# Side-chain swaps in a nanobody against a PIN family protein

The target is a putative toxin-antitoxin system toxin component of the PIN family, from a Gemmatimonadota bacterium.

Target sequence: MSTDRVPRLVLDTNLFVGWIFRPQAPAPARILRDWSAGRLRVCTSPAVLREVRATLGRLPATALRRDVIFELLENPDVTEVLEEVADSGWRCADPEDDKFLHLALAAEADALLTSDRALLAVHDFPVPVLKSGQWLRESRRRTE

Starting nanobody, numbered sequentially rather than by an antibody scheme: EVQLVESGGGLVQAGGSLRLSCVASGITIRRSLLAWYRQPPGNERDWVATIFLRITAYADSVKGRFTVSRDNAKNTLYLQMNSLEPEDTATYYCWDLFNSIWGQGTLVTVSS

The predicted pose of the binder on its target:
């Protein structure tokens, strides 16, 4: 069986917010670099995209960095949009974030990347829920 | 390793034109988020222009006069600067955001 397929990730909206305000922060910048290069595939949904548009649209004076993120999200070579995502039955402490759990399962994601405590606290979730830095440290073994 | 090397700077009279080049190695610029910045003497480094995939963007002070472009086959970023004015005098740097790498810079001096 092949073990060299491109990792499939679900990204929390706040990863984009973090990159917009601190674009040189190592972990988010490395994720966007790998995403742009096609070394990872981002999975999203209409519900998640609506949240991303709303959240990034409220940020001050960052139109260019928002455009970079949407250019990646709209690129089918590196981003997959799952048009129908079933309610998985999984919940986190913040109901507005349940859609990331549903998406991660539907996409058969290798990880959900977030710094949100509500998502990180979900016990026994079948998809690893990790901070960006943790993902990068764990994935480094495969590229080195 | 990733390296960015600028060239094409020099002395030019007001109203003139220059084309700056930034040759990249260790990366493929087609998928990079690249920008030009400039640092006027005694001042902060200011954003000039950005290119990423289909996106180009410019600082208000250079719109209509400067054009950013790239040649993927040569792995080179360009800045075409027209209608130069003395306030464009600066050291110009190319920047790769995803790798957090600056070039060494190339000096542009615009005389009146």
């Amino acid at each position: 069986m092949s073990t060299d397929r491109v990792p499939r990730l679900v990204l929390d909206t706040n990863l984009f917010v973090g990159w917009i305000f601190r674009p040189q922060a190592p972990a988010p910048a490395r994720i966007l670099r790998d995403w742009s290069a096609g070394r990872l595939r981002v999975c999203t949904s209409p519900a998640v995209l609506r949240e991303v548009r709303a959240t990034l649209g409220r940020l001050p004076a960052t139109a260019l960095r928002r455009d970079v993120i949407f250019e990646l999200l709209e690129n089918p070579d590196v981003t997959e949009v799952l048009e129908e995502v079933a309610d998985s039955g999984w919940r986190c402490a913040d109901p507005e974030d349940d859609k990331f759990l549903h998406l991660a399962l539907a996409a058969e994601a290798d990880a959900l990347l977030t710094s949100d405590r509500a998502l990180l606290a979900v016990h026994d979730f079948p998809v690893p829920v990790l901070k960006s830095g943790q993902w990068l440290r764990e994935s480094r073994r495969r590229t080195e | 390793e990733v390296q960015l090397v600028e060239s094409g700077g020099g002395l030019v009279q007001a109203g003139g034109s220059l084309r700056l080049s930034c040759v990249a190695s260790g990366i493929t610029i087609r998928r990079s988020l690249l920008a030009w910045y400039r640092q006027p003497p005694g001042n902060e480094r200011d954003w000039v222009a950005t290119i990423f995939l289909r996106i180009t963007a410019y600082a208000d002070s250079v719109k209509g006069r400067f054009t950013v472009s790239r040649d993927n086959a040569k792995n080179t970023l360009y800045l075409q600067m027209n209608s130069l004015e003395p306030e464009d005098t600066a050291t110009y740097y190319c920047w790769d955001l995803f790798n957090s790498i600056w070039g060494q810079g190339t000096l542009v001096t615009v005389s009146s």

Every structure and every statement about binding here comes from computational prediction, not from measurement.

## CDR3 and CDR1 along target residues 24 to 37

Round 1 makes the swap S100L in the nanobody's CDR3, and predicted affinity increases over the starting design. The serine only grazes target Q24, whereas leucine packs against both Q24 and P26. A longer, nonpolar side chain can reach the proline ring and cover surface that serine leaves open, which probably accounts for the gain. The S100L design becomes the parent, the running best on which the next swap is made and against which it is judged.

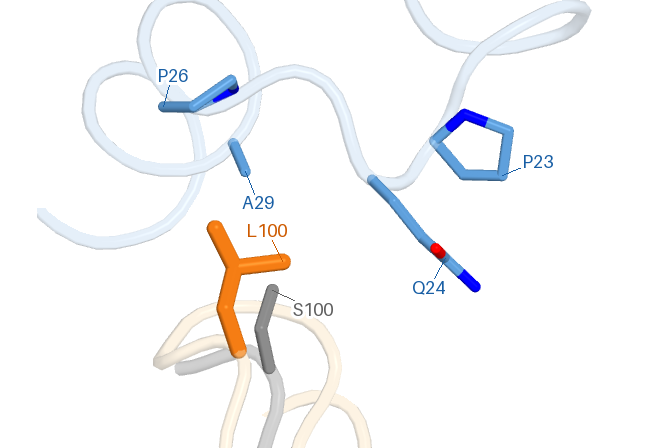
S100L beside target P23, Q24, P26 and A29, with the old side chain in gray, the new one in orange and target residues in blue. Dashes in these pictures mark polar contacts in a single prediction; the text follows the consensus of the predictions, so the two can differ.

Round 2 tries R31T in CDR1, and computed binding goes up sharply. Both residues pack against target S36 and A37, and both use their own backbone to hydrogen-bond to S36. Arginine makes a further hydrogen bond to the backbone of S36, which threonine gives up, so the contacts alone do not explain the gain. One possibility is that a compact side chain settles against these small helix residues more easily than a long, flexible, charged one. T31 joins L100 in the parent.

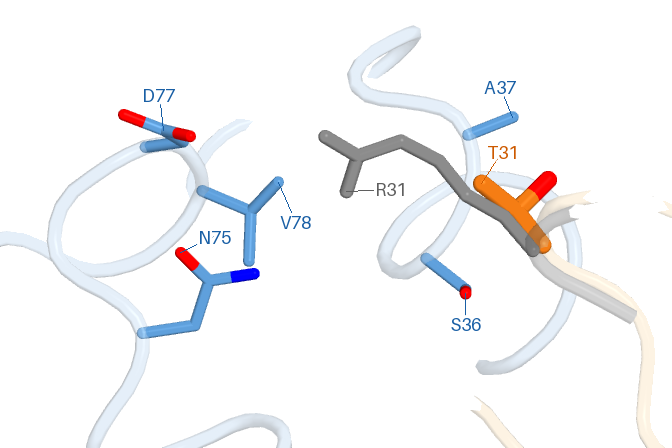
R31T with target S36, A37, N75, D77 and V78.

In round 3, N99D in CDR3 leaves predicted affinity about the same. The asparagine's hydrogen bond to target R33 becomes a salt bridge, and binder L97 picks up a contact with target W19. Pairing opposite charges looks attractive, but a charged group is also costly to pull away from water, and the two effects may cancel here. The parent keeps N99.

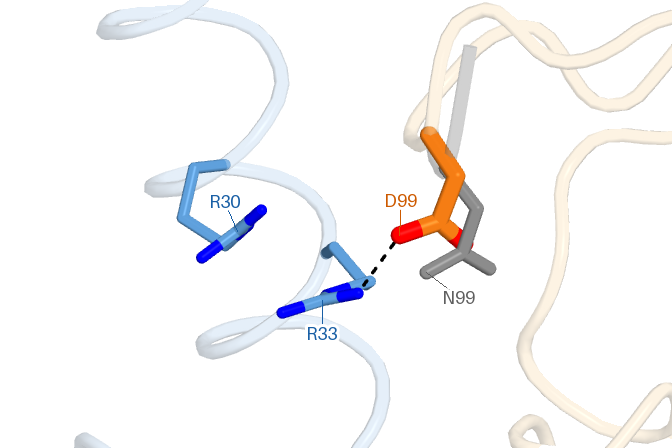
N99D with target R30 and R33.

Round 4 introduces F98I, also in CDR3, and the modelled interaction gets much weaker. In the parent, F98 lies against target L32 and R33. With isoleucine, the complex can no longer be modelled reliably, so there are no new contacts to read. Isoleucine is hydrophobic too, but it is shorter and branched, and it may be unable to replace the flat face of a ring. F98 stays.

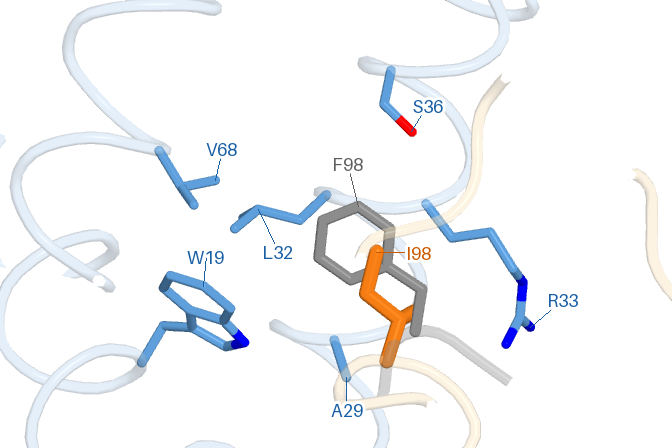
F98I among target W19, A29, L32, R33, S36 and V68.

Round 5 tests N99T, and computed binding is essentially unchanged. Threonine packs against target R33 instead of hydrogen-bonding to it. Elsewhere, the backbone of binder G26 gains a hydrogen bond to R33, binder L97 touches target W19, and binder A57 loses contact with target L64. Three different ways of meeting R33 now give similar results, which suggests that position 99 tolerates a range of small side chains. The swap is not kept.

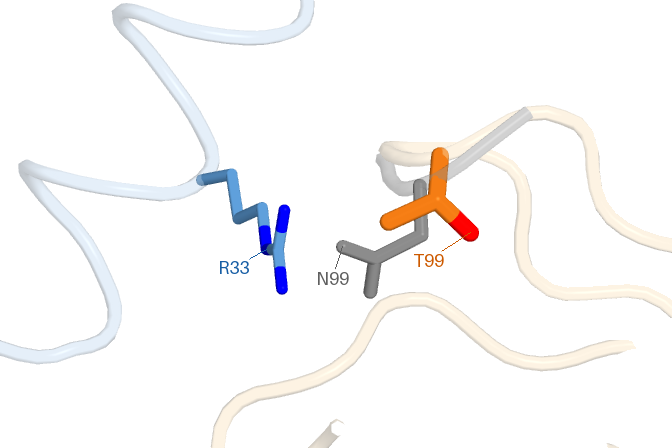
N99T next to target R33.

## The aromatic residues of CDR2 and CDR3

With F52L in round 6, predicted affinity decreases steeply. F52, in CDR2, packs against target S36, V68, E71 and L72, linking two helical stretches of the target. The leucine variant yields no trustworthy binding arrangement. Leucine preserves the nonpolar character but has less reach and surface, so it may fail to span that gap. The parent retains F52.

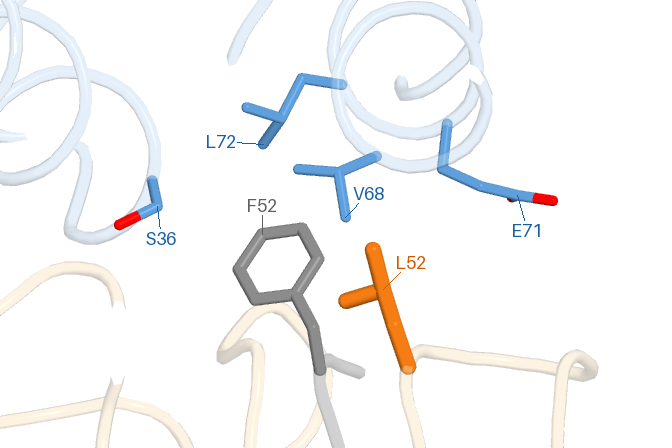
F52L with target S36, V68, E71 and L72.

Round 7 makes the swap F98Q, and computed binding goes down by a wide margin. Phenylalanine's packing on target L32 and R33 gives way to a model too uncertain to interpret. Glutamine could in principle hydrogen-bond to an arginine, but its amide is a poor partner for a leucine. Like isoleucine, it also lacks a ring, which may be the shared problem. The swap is dropped.

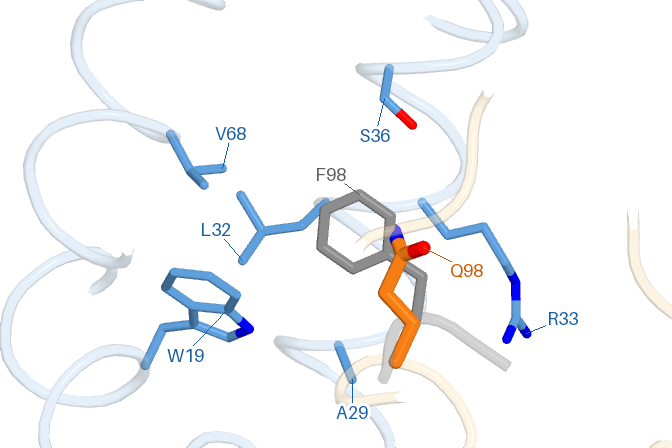
F98Q among target W19, A29, L32, R33, S36 and V68.

Round 8 brings F52P, and the modelled interaction is far weaker than the parent's. No dependable placement of the nanobody emerges. Proline is too short to be expected to cover the surface that phenylalanine touches, from target S36 across to L72. It also removes a backbone hydrogen-bond donor and restricts the chain, so it could distort CDR2 as well. F52 remains.

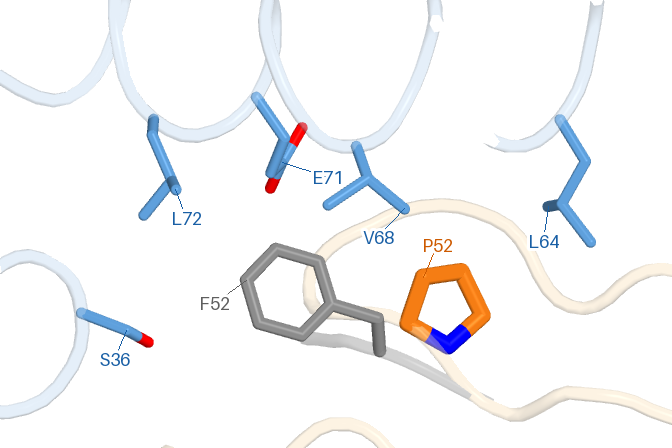
F52P, with the variant laid onto the parent's pose, near target S36, L64, V68, E71 and L72.

## Around target E71 and across the three CDRs

In round 9, the CDR2 swap is I55Y, and predicted affinity decreases. Isoleucine packs against target D67, V68 and E71. Tyrosine keeps D67 and E71, reaches L64 and hydrogen-bonds to D67, but it no longer touches V68.

The rest of the interface shifts too. Binder W47 gains contact with target L64 while binder A57 loses it, binder L97 moves from target P23 to W19, and binder F98 also meets W19. The bulky ring seems to change how the nanobody sits, at a cost that the new hydrogen bond does not repay. I55 is retained.

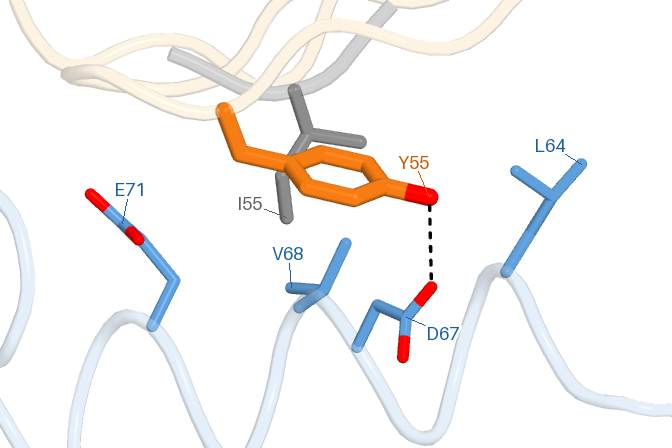
I55Y with target L64, D67, V68 and E71.

Round 10 tries F98M, and computed binding goes down heavily. Methionine is long, flexible and nonpolar, a plausible stand-in for phenylalanine against target L32 and R33, yet the variant has no reliably predicted complex. Branched, polar and flexible replacements have all fared alike at this position. The simplest inference is that the site depends on the size and flat shape of the ring, so the parent keeps F98.

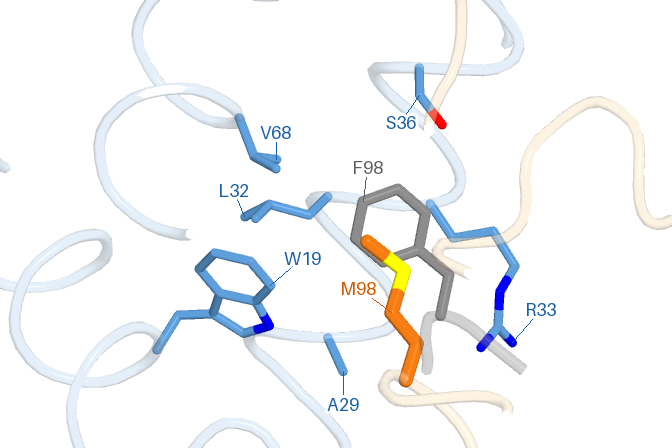
F98M among target W19, A29, L32, R33, S36 and V68.

F52I follows in round 11, and predicted affinity decreases greatly. As with leucine and proline, the nanobody's position on the target becomes uncertain. All three replacements are nonpolar and smaller than phenylalanine, so hydrophobicity alone appears insufficient. Touching target S36, V68, E71 and L72 together probably takes a broad side chain, and F52 stays in place.

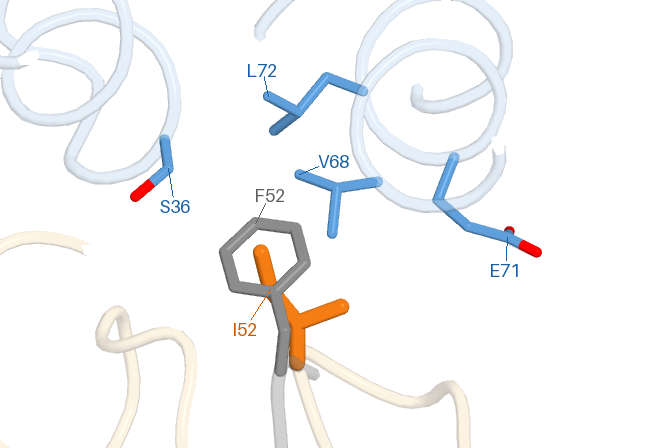
F52I with target S36, V68, E71 and L72.

Round 12 puts R54P into CDR2, and the modelled interaction is about as strong as before. R54 forms a salt bridge with target E71 in the starting design, but in the current parent it only brushes that residue. Proline packs against E71, while neighbouring binder I55 loses its contact with target V68. That such a drastic change in chemistry matters so little suggests that the arginine contributes little in this parent. With nothing gained, R54 stays.

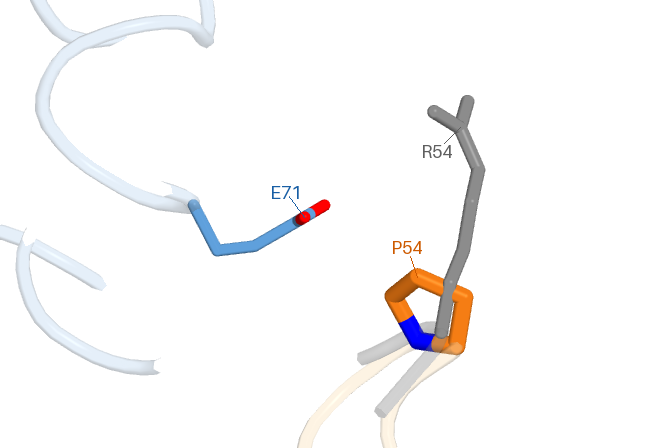
R54P next to target E71.

In round 13, L97M in CDR3 makes no real difference to computed binding. Leucine and methionine both pack against P23, in a loop of the target, and no other contacts change. One medium-sized nonpolar side chain seems to do the same job as the other, and the parent is left as it is.

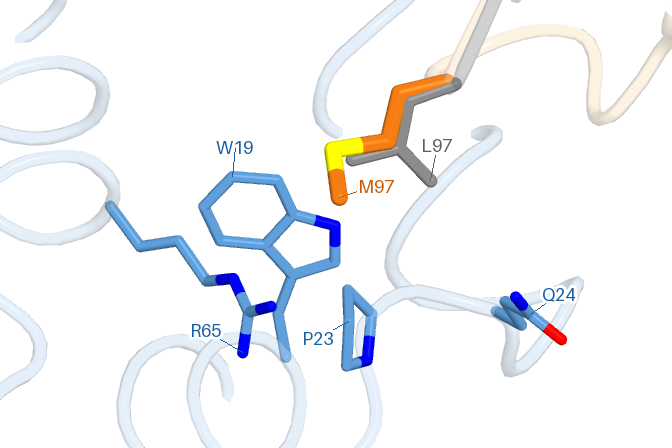
L97M with target W19, P23, Q24 and R65.

Round 14 changes CDR1 with T31N, and the modelled interaction gets weaker. Asparagine keeps the backbone hydrogen bond to target S36 and the packing on S36 and A37, so the contacts offer no explanation. Threonine has now outperformed both arginine and asparagine. Its branched shape may steady the loop, or its methyl group may suit the target's alanine better than a polar tip does. T31 is kept.

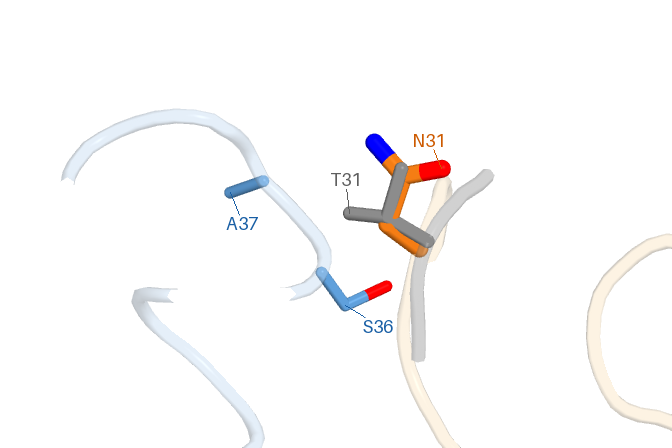
T31N with target S36 and A37.

## CDR2 along target residues 64 to 71

Round 15 tests I55H, and predicted affinity decreases markedly. The parent's isoleucine rests on target D67, V68 and E71, whereas the histidine variant cannot be placed with any certainty. Two nearby acidic residues might seem to invite histidine, but it is mostly uncharged at neutral pH. Its polar ring is probably a poor match for the valine between them. The swap is discarded.

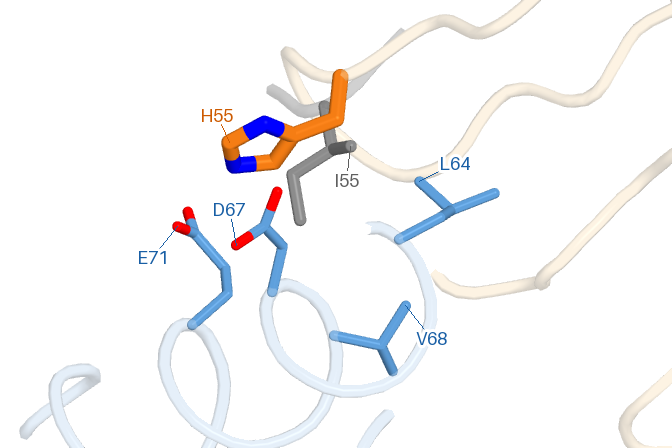
I55H with target L64, D67, V68 and E71.

For A57V in round 16, computed binding goes down a long way. Alanine and valine both pack against target L64, so the contacts do not reveal the cause. Valine adds two methyl groups close to the backbone, and there may be no room for them without straining CDR2 or pushing on the target helix. A57 stays.

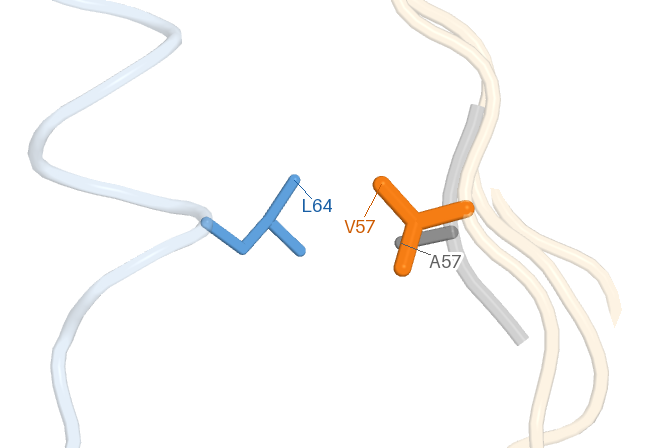
A57V next to target L64.

Round 17 makes the swap I55F, and the modelled interaction gets much weaker. Like tyrosine, phenylalanine packs against target L64, D67 and E71 and gives up V68. Again binder A57 loses target L64, and binder L97 trades target P23 for W19.

Phenylalanine lacks the hydroxyl that lets tyrosine hydrogen-bond to D67, which may be why its penalty is larger. The loss of V68 is unlikely to be the whole story, since that contact also disappears with R54P at no evident cost. More likely, a ring fits this spot less well than a branched aliphatic side chain. The parent keeps I55.

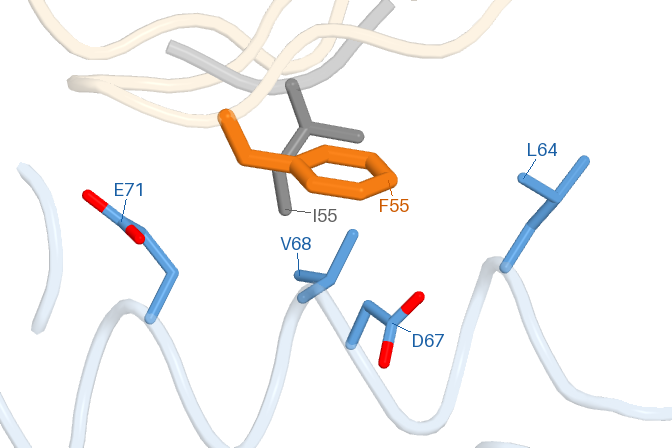
I55F with target L64, D67, V68 and E71.

## CDR3 at the target's P23 loop

Round 18 introduces L97Q, and predicted affinity increases. Where leucine packs against target P23, glutamine hydrogen-bonds to that residue's backbone. Binder W47, in the framework, also gains a contact with target L64. A proline's backbone carbonyl can accept a hydrogen bond, which glutamine's amide can donate and the side chains of leucine and methionine cannot. This plausibly explains the gain, though the new W47 contact may contribute. Q97 is carried forward.

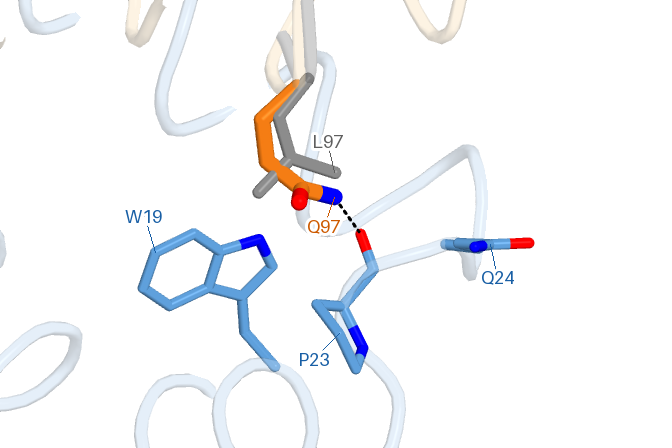
L97Q with target W19, P23 and Q24.

## What this target wants from a binder

The best design overall carries R31T/L97Q/S100L. Its predicted affinity is far higher than that of the starting nanobody, and its interface is modelled with confidence.

Best design: EVQLVESGGGLVQAGGSLRLSCVASGITIRTSLLAWYRQPPGNERDWVATIFLRITAYADSVKGRFTVSRDNAKNTLYLQMNSLEPEDTATYYCWDQFNLIWGQGTLVTVSS

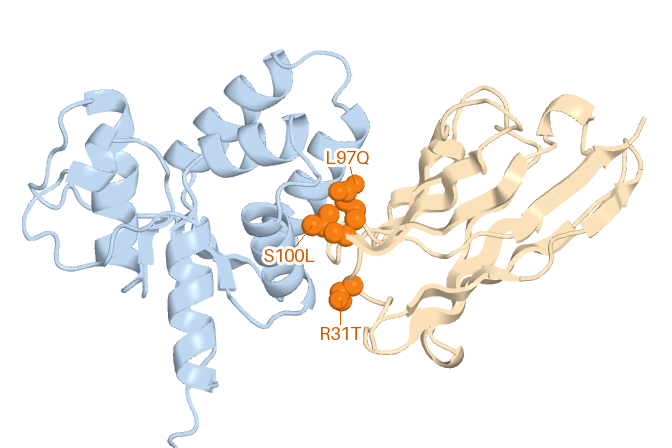
The whole final complex, with the target in pale blue, the nanobody in pale orange and the side chains that differ from the start as orange spheres.

The predictions favor an interface anchored by two phenylalanines. Binder F52 spans target S36, V68, E71 and L72, and binder F98 lies against target L32 and R33. Every replacement tried at either position greatly weakens computed binding, although no other aromatic residue is tested there.

Around these anchors, the models prefer modest side chains against the target's helices: threonine at binder position 31 against S36 and A37, isoleucine at 55 against D67, V68 and E71, and alanine at 57 against L64. Near the target's P23 loop, they favor glutamine at binder position 97 to hydrogen-bond to the backbone, and leucine at 100 to cover Q24 and P26.

Binder positions 54 and 99 appear more forgiving. Proline at 54 and aspartate or threonine at 99 leave predicted affinity about level, even when a salt bridge to target R33 is added. Binder L33, W47, T50 and L53 also touch the target in the best design, but they are never varied, so their preferences remain unknown.

The predictions argue against removing the ring at binder position 52 or 98, adding one at 55, enlarging 57 to valine, or replacing the threonine at 31 with arginine or asparagine.